Client: The target is a TetR family transcriptional regulator from Spongiibacteraceae: MELSAVLDNSDLQEKSDGKPRAKRMSAEARHHQILMCAIDVFADTGLINAKHTDVATRAKVSIPTVFHYFPTLEELQAAVLQEIHHHFMESLIGKVLYQNLPAYEKIERLLVSFGEAMEGRDKAYVTVWLEWSGFTRGFTWELYQNFYRDATSAIRKMLLQGRKDDSISSTINAVDASRVIMGMAHTIAHMRYSGSSQKVIQKTVHSLVLSYIAPNR

The starting design is a 68-residue minibinder: MRRVLRLFERLLRRYPRSRFYWNLRFFYRYFRIFPDISLREMRRAIRRYAGDREFADALWREVERALR

Predicted structure:
Amino acid sequence: MELSAVLDNSDLQEKSDGKPRAKRMSAEARHHQILMCAIDVFADTGLINAKHTDVATRAKVSIPTVFHYFPTLEELQAAVLQEIHHHFMESLIGKVLYQNLPAYEKIERLLVSFGEAMEGRDKAYVTVWLEWSGFTRGFTWELYQNFYRDATSAIRKMLLQGRKDDSISSTINAVDASRVIMGMAHTIAHMRYSGSSQKVIQKTVHSLVLSYIAPNR
Amino acid sequence: MRRVLRLFERLLRRYPRSRFYWNLRFFYRYFRIFPDISLREMRRAIRRYAGDREFADALWREVERALR
Repeated sequence: MELSAVLDNSDLQEKSDGKPRAKRMSAEARHHQILMCAIDVFADTGLINAKHTDVATRAKVSIPTVFHYFPTLEELQAAVLQEIHHHFMESLIGKVLYQNLPAYEKIERLLVSFGEAMEGRDKAYVTVWLEWSGFTRGFTWELYQNFYRDATSAIRKMLLQGRKDDSISSTINAVDASRVIMGMAHTIAHMRYSGSSQKVIQKTVHSLVLSYIAPNR
Repeated sequence: MRRVLRLFERLLRRYPRSRFYWNLRFFYRYFRIFPDISLREMRRAIRRYAGDREFADALWREVERALR
């Protein structure tokens, strides 16, 4: 089947909300509202407990509208978790991956930026991610493995660049270091939940990067 | 890769009410992060991250067509 037919068959048909069509929320804004509400629901109620009805209530839309976008619980979970996946890849990894920077500086900026995410709009994203990363079975674990693979692969790419241009320690195993760096993100999240300031986090990250990643070892 | 990103921009403008809007947006943003991604890796990403087989197959055909 052609893509246009697949996409046309999936369009929500307006039936009769009684309002002029020009006054309706744009489809993009509606999608964004529903997805953002879904992330908040997952952060508030937990990865396993979040349901379509919770999202409909939060977004102030009909339950059938939410089921149109996410016909199953797994599709709702995938939409939320893949949005978190993409957001972290774009806002953290994407900001440094192809920059002309020493590899140890890329890693430091990445980890510091993750700590900054806890202070704003992204707090819900980190809350869901922390639970997600620890729920090690079922459908949501399969999605986490996709995220983990993409994140560690990108970090390994940074480390391999650093091997070529001598911007990382000669003693580093790139596979092992990529895993350790993911573990540092967990440490940062726990520091924030325990009340550590961003300044304390920056100091900790700097020290870890100097001792483990930076050259002169 | 520029032609693939323009394809996604057109799809997102044309189908803002599709239930596949999240997948289209995900792939648009994903391919922007990895501009040096190979054709094989693009196909793998579409297969891995699309939740619907018919959509995934149709999308890949359009991406492949955009690259010729």

How does it sit?

Consultant: Every structure and outcome here comes from computation, not measurement. The binder's Leu11, Tyr15, Phe20, Leu24 and fourth helix gather around the target's N-terminal helix, chiefly Leu3, Val6 and Leu7. The binder's second helix runs from target His31 and Leu35 to His86, Met89 and Glu90, while binder Tyr30 and Tyr49 hydrogen-bond to target Asp150.

Client: Each trial edits the incumbent, the best binder so far. What does arginine 14 to isoleucine do?

Consultant: Arg14, in the binder's first helix, has no lasting target contact. The edit is predicted to be neutral and is not kept. Isoleucine finds no partner either.

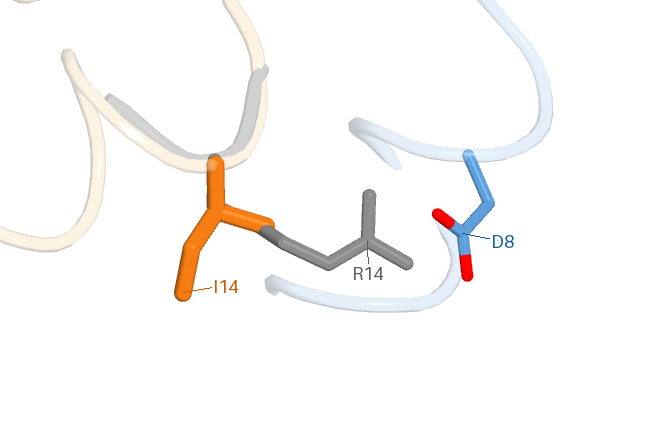
Arginine 14 to isoleucine, with the old side chain gray, the new one orange and target Asp8 blue. Only one of the repeated predictions is pictured each time, with dashes for its possible hydrogen bonds; only those that persist from model to model count as bonds in the text.

Client: And phenylalanine 34 to threonine?

Consultant: This loop residue rests on target Met89 and Leu97. Predicted affinity is about the same, so the incumbent stays. Threonine loses both contacts, but a new salt bridge from binder Arg32 to target Glu90 may compensate.

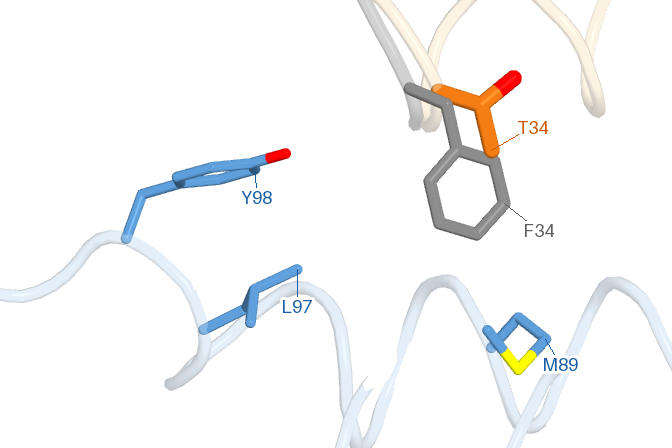
Phenylalanine 34 to threonine, with target Met89, Leu97 and Tyr98.

Client: What about arginine 17 to glycine, tryptophan 22 to leucine and arginine 44 to alanine together?

Consultant: The binder's loop residue Arg17 touches target Ala27 and lies near the like-charged Arg24. Trp22, in the binder's second helix, meets target His31, Leu35, Tyr69 and Phe70; binder Arg44 has no steady partner. The modelled interface improves, and all three edits carry forward. Glycine only grazes the target, leucine retains Leu35 and Phe70, and alanine stays clear. Reduced charge repulsion may help, though no edit is isolated.

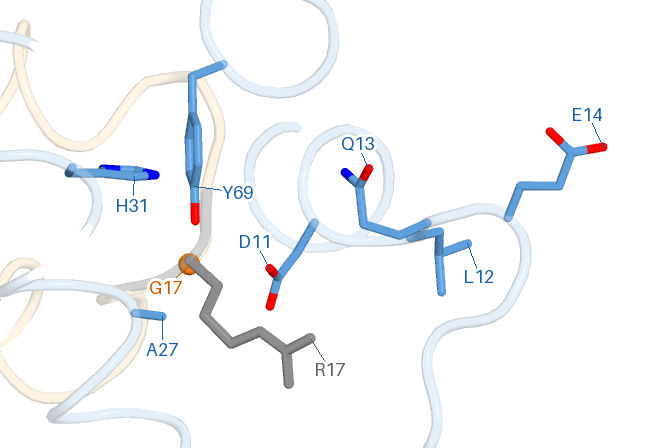
Arginine 17 to glycine, with target residues including Asp11, Leu12, Ala27 and His31.

Client: How does asparagine 23 to arginine fare?

Consultant: Asn23, in the binder's second helix, holds no target residue steadily. The edit is predicted to be harmless, but is not adopted. Arginine brushes target Glu75, Ala78 and Gln82, and binder Tyr49 gains a backbone hydrogen bond to that glutamine, apparently adding little.

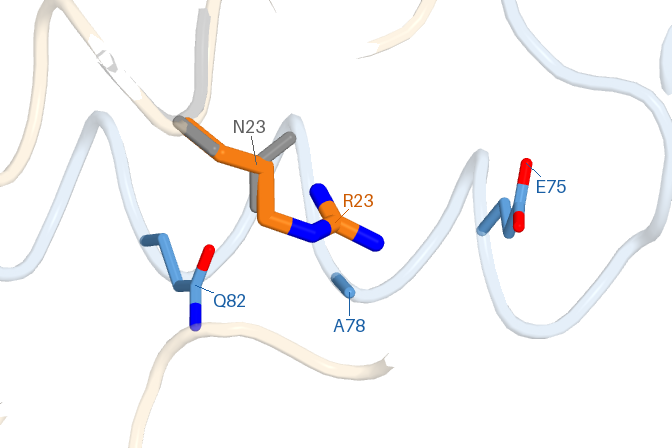
Asparagine 23 to arginine, with target Glu75, Ala78 and Gln82.

Client: What of tyrosine 15 to leucine, phenylalanine 20 to isoleucine and tyrosine 21 to glutamine?

Consultant: In the binder, Tyr15 lies against target Ser4 and Leu7, Phe20 against target Val6, Leu7 and Ser10, and Tyr21 against target His31 and Glu28, hydrogen-bonding to the latter. Predicted affinity is far lower, and the edits are dropped. No reliable placement emerges, so new contacts are unknown. Smaller side chains may fail to replace the rings' packing.

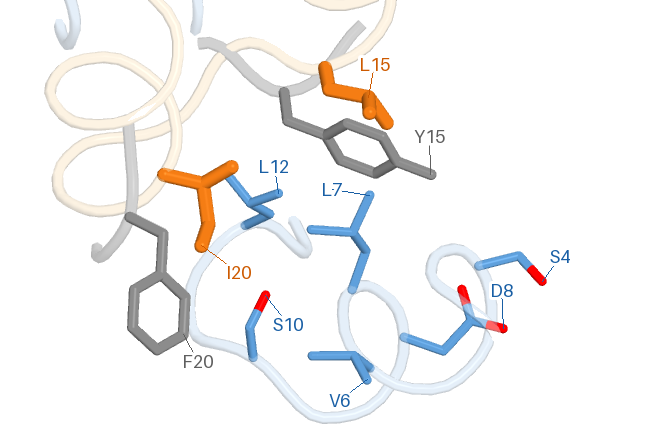
Phenylalanine 20 to isoleucine and tyrosine 15 to leucine, with target residues including Ser4, Val6, Leu7 and Ser10.

Client: And arginine 61 to glutamate?

Consultant: From the binder's fourth helix, Arg61 hydrogen-bonds to the backbone of target Met1. The charge reversal is predicted to be neutral, leaving the incumbent in place. That bond disappears, suggesting it is dispensable, while binder Arg19 gains a backbone hydrogen bond to target Ser10.

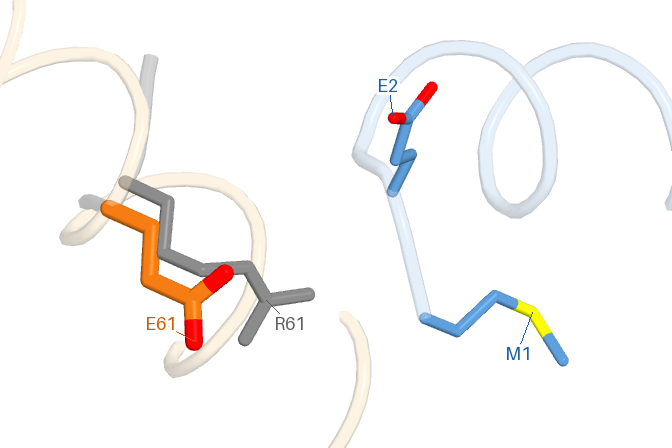
Arginine 61 to glutamate, with target Met1 and Glu2.

Client: What happens with phenylalanine 26 to serine?

Consultant: This second-helix ring covers target Gln82, His85 and His86. The modelled interface holds roughly level, and phenylalanine stays. Serine reaches only His86, but binder Tyr30 now leans on that histidine too, perhaps offsetting the loss.

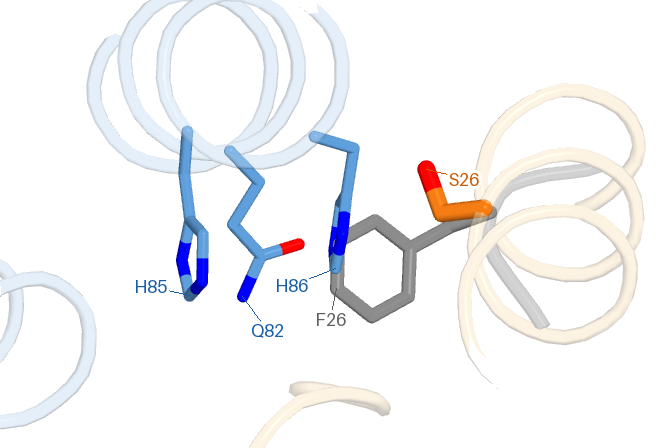
Phenylalanine 26 to serine, with target Gln82, His85 and His86.

Client: Aspartate 52 to serine?

Consultant: Asp52 sits in a binder loop without engaging the target. Predicted affinity hardly moves, so the edit is left out. Serine is equally uninvolved.

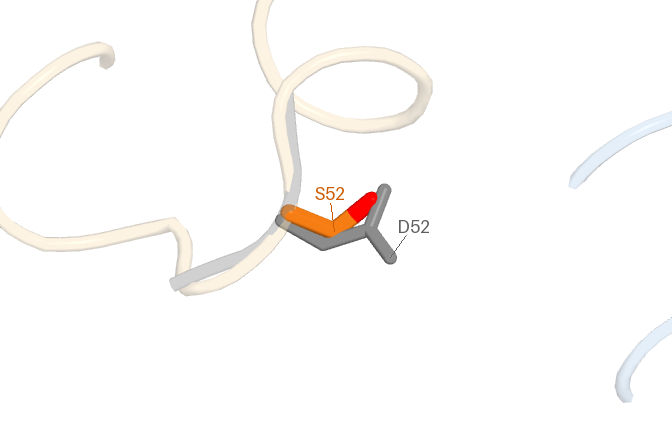
Aspartate 52 to serine, with no target residue near enough to draw.

Client: How about tyrosine 21 to leucine, arginine 48 to tyrosine and phenylalanine 55 to tryptophan?

Consultant: Binder Tyr21 meets target Glu28 and His31. The third helix's Arg48 touches target Asn146 and Arg149, and the fourth's Phe55 nestles among target Leu3, Val6 and Leu7. The set is predicted to be deleterious and is discarded. The binder cannot be placed with confidence. Tryptophan might crowd the target helix, but any of the edits could be responsible.

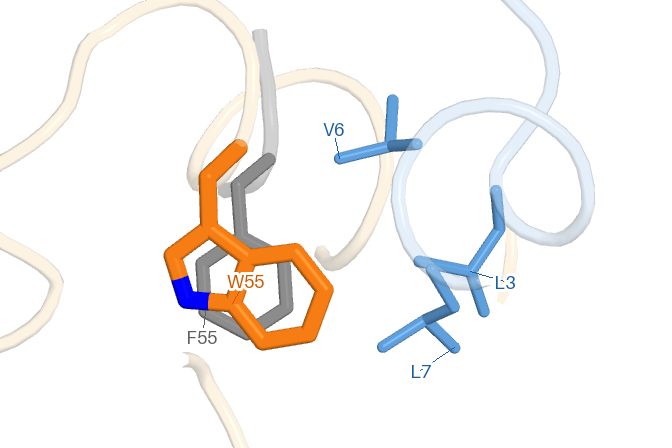
Phenylalanine 55 to tryptophan, with target Leu3, Val6 and Leu7.

Client: And arginine 29 to isoleucine, arginine 40 to serine and glutamate 54 to arginine?

Consultant: Arg29, in the binder's second helix, forms salt bridges with target Glu83 and Glu90 and hydrogen-bonds to His86. Binder Arg40 has no stable contact, and binder Glu54 touches target Met1 and Val6. The combination is predicted to be neutral and is not retained. Isoleucine lies against target His86 and Glu90, serine stays clear, and the new arginine only skims the target. Nonpolar packing may make up for the lost salt bridges.

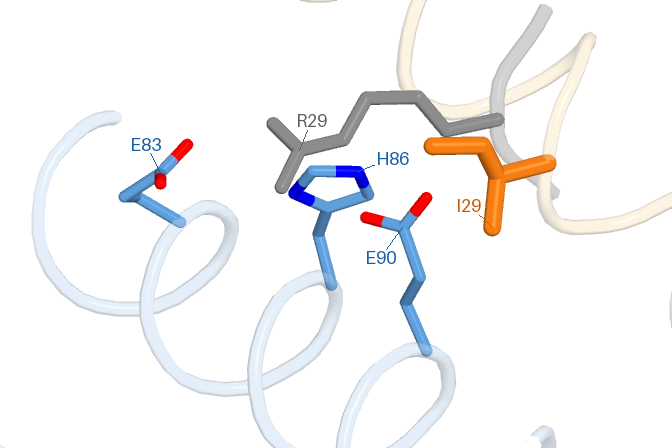
Arginine 29 to isoleucine, with target Glu83, His86 and Glu90.

Client: What follows from leucine 11 to phenylalanine, arginine 48 to lysine and leucine 59 to phenylalanine?

Consultant: Both leucines press on target Leu3, while binder Arg48 adjoins target Asn146 and Arg149. The modelled interface deteriorates, so the incumbent stands. There is no dependable pose to inspect, though two larger rings might overfill the space around target Leu3.

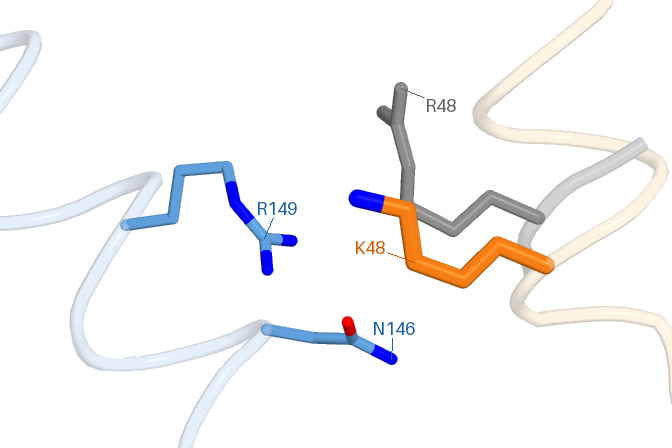
Arginine 48 to lysine, with target Asn146 and Arg149.

Client: What about arginine 29 to phenylalanine?

Consultant: Binder Arg29 still bridges target Glu83 and Glu90 and bonds to His86. Predicted affinity is far higher, making this the incumbent. The ring spreads across target His86, Met89 and Glu90, and binder Ile33 gains contact with target Leu97 and a backbone hydrogen bond to Tyr98. Isoleucine at position 29, alongside other edits, does not reach target Met89, so the ring's size and shape probably matter beyond being nonpolar.

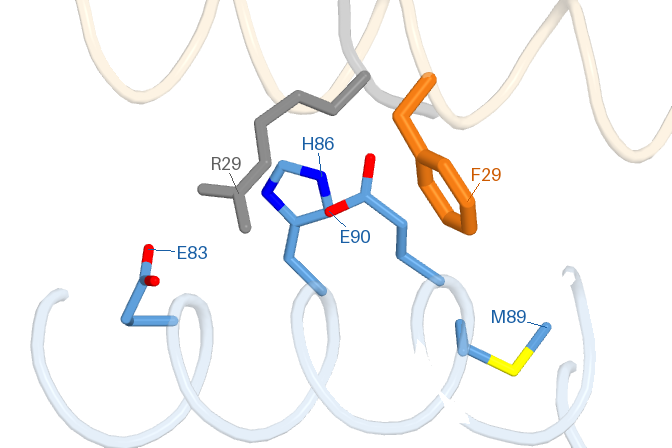
Arginine 29 to phenylalanine, with target Glu83, His86, Met89 and Glu90.

Client: And asparagine 23 to arginine on this incumbent?

Consultant: Binder Asn23 now grazes target Gln82. Here the edit is predicted to be harmful, and it is rejected. Arginine forms a salt bridge with target Glu75, but binder Tyr49 loses its backbone hydrogen bond to target Gln82. That bond is present with the earlier, neutral arginine, which may explain the difference.

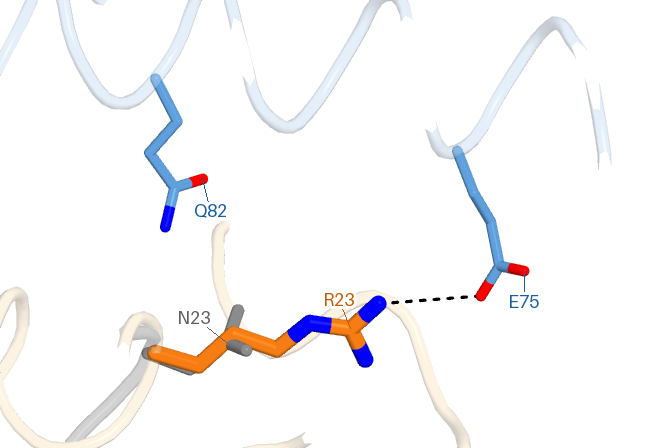
Asparagine 23 to arginine, with target Glu75 and Gln82.

Client: How do phenylalanine 26 to leucine, alanine 58 to tyrosine and arginine 61 to phenylalanine fare?

Consultant: In the binder, Phe26 covers target Gln82, His85 and His86, Ala58 touches target Leu3, and Arg61 bonds to target Met1. The modelled interface deteriorates sharply, and none is kept. Tyrosine contacts target Met1, Glu2, Leu3 and Val6, but leucine scarcely reaches the target, phenylalanine finds no partner, and binder Tyr49 again loses its bond to target Gln82. Earlier single edits at 26 and 61 are tolerated, so the cause remains unclear.

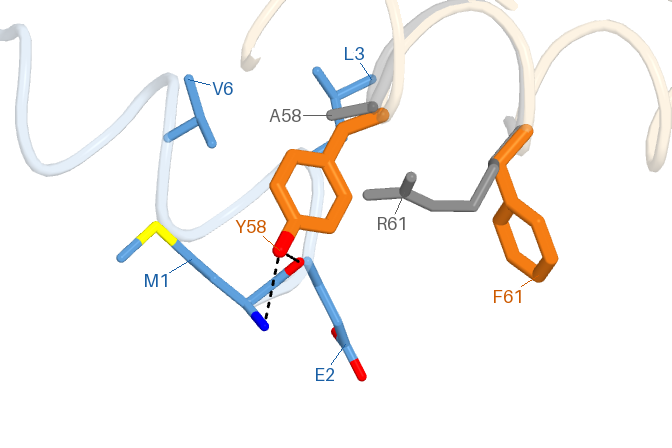
Alanine 58 to tyrosine and arginine 61 to phenylalanine, with target Met1, Glu2, Leu3 and Val6.

Client: What of tyrosine 15 to lysine, arginine 19 to serine and alanine 58 to lysine?

Consultant: Binder Tyr15 rests on target Ser4 and Leu7, and binder Ala58 on target Leu3. The binder's loop residue Arg19 holds target Ser10, Leu12 and, by a salt bridge, Glu75. The set is predicted to be strongly deleterious and is dropped. The binder shifts: its Lys58 still touches target Leu3, but positions 15 and 19 leave their partners, and loop hydrogen bonds to target Ser10 and Leu12 vanish. Losing the loop's anchoring is a plausible cause.

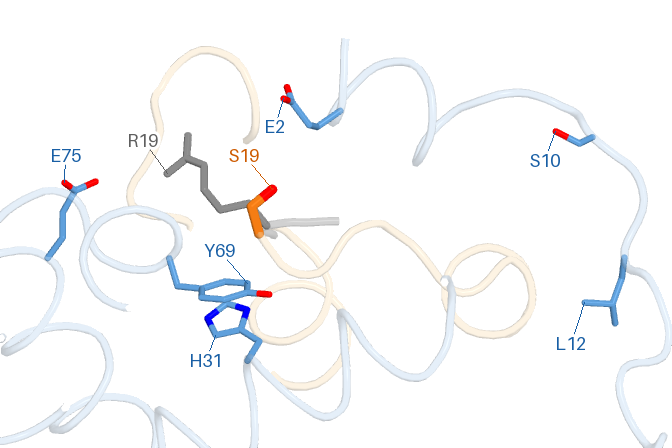
Arginine 19 to serine, with target residues including Ser10, Leu12, His31 and Glu75.

Client: And tyrosine 28 to arginine?

Consultant: Tyr28, in the binder's second helix, has no persistent target contact. The edit is predicted to be helpful and carries forward. Arginine has none either, so contacts do not explain the gain.

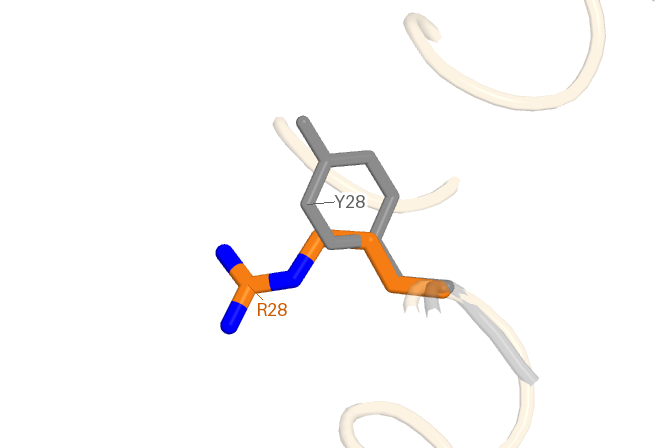
Tyrosine 28 to arginine, with no target residue near enough to draw.

Client: Which design is best overall?

Consultant: It combines arginine 17 to glycine, tryptophan 22 to leucine, tyrosine 28 to arginine, arginine 29 to phenylalanine and arginine 44 to alanine, with predicted affinity far higher than at the start: MRRVLRLFERLLRRYPGSRFYLNLRFFRFYFRIFPDISLREMRAAIRRYAGDREFADALWREVERALR

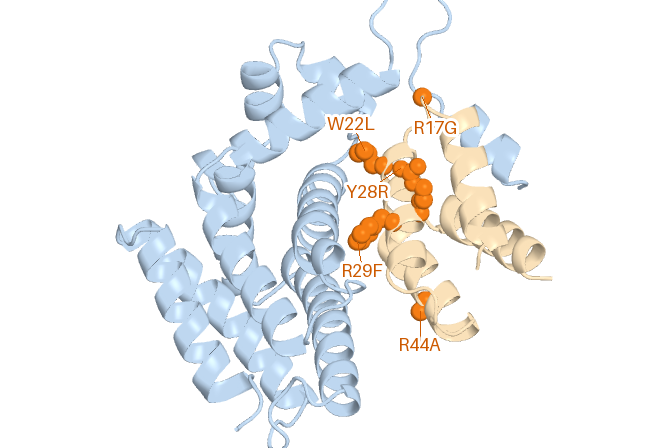
The final complex, with the target pale blue, the binder pale orange and changed side chains as orange spheres.

Client: What does this target want from a binder?

Consultant: The predictions most clearly favor phenylalanine at binder position 29, against target His86, Met89 and Glu90. They also favor keeping binder Leu11, Tyr15, Phe20, Phe55, Ala58 and Leu59 as a largely nonpolar cradle for the target's N-terminal helix, although that evidence comes from grouped edits. Binder Gly17, Leu22 and Ala44 are favored as a set, and Arg28 for reasons unexplained.

The best model also has polar anchors: binder residues 17 to 19 hydrogen-bond to target Ser10 and Leu12, binder Arg19 pairs with target Glu75, and the binder's unedited Tyr30 and Tyr49 bond to target Asp150.

The predictions disfavor combinations that strip the binder's rings at 15, 20 and 21 or add bulk around target Leu3, along with edits that cost binder Tyr49 its bond to target Gln82, even in exchange for a salt bridge.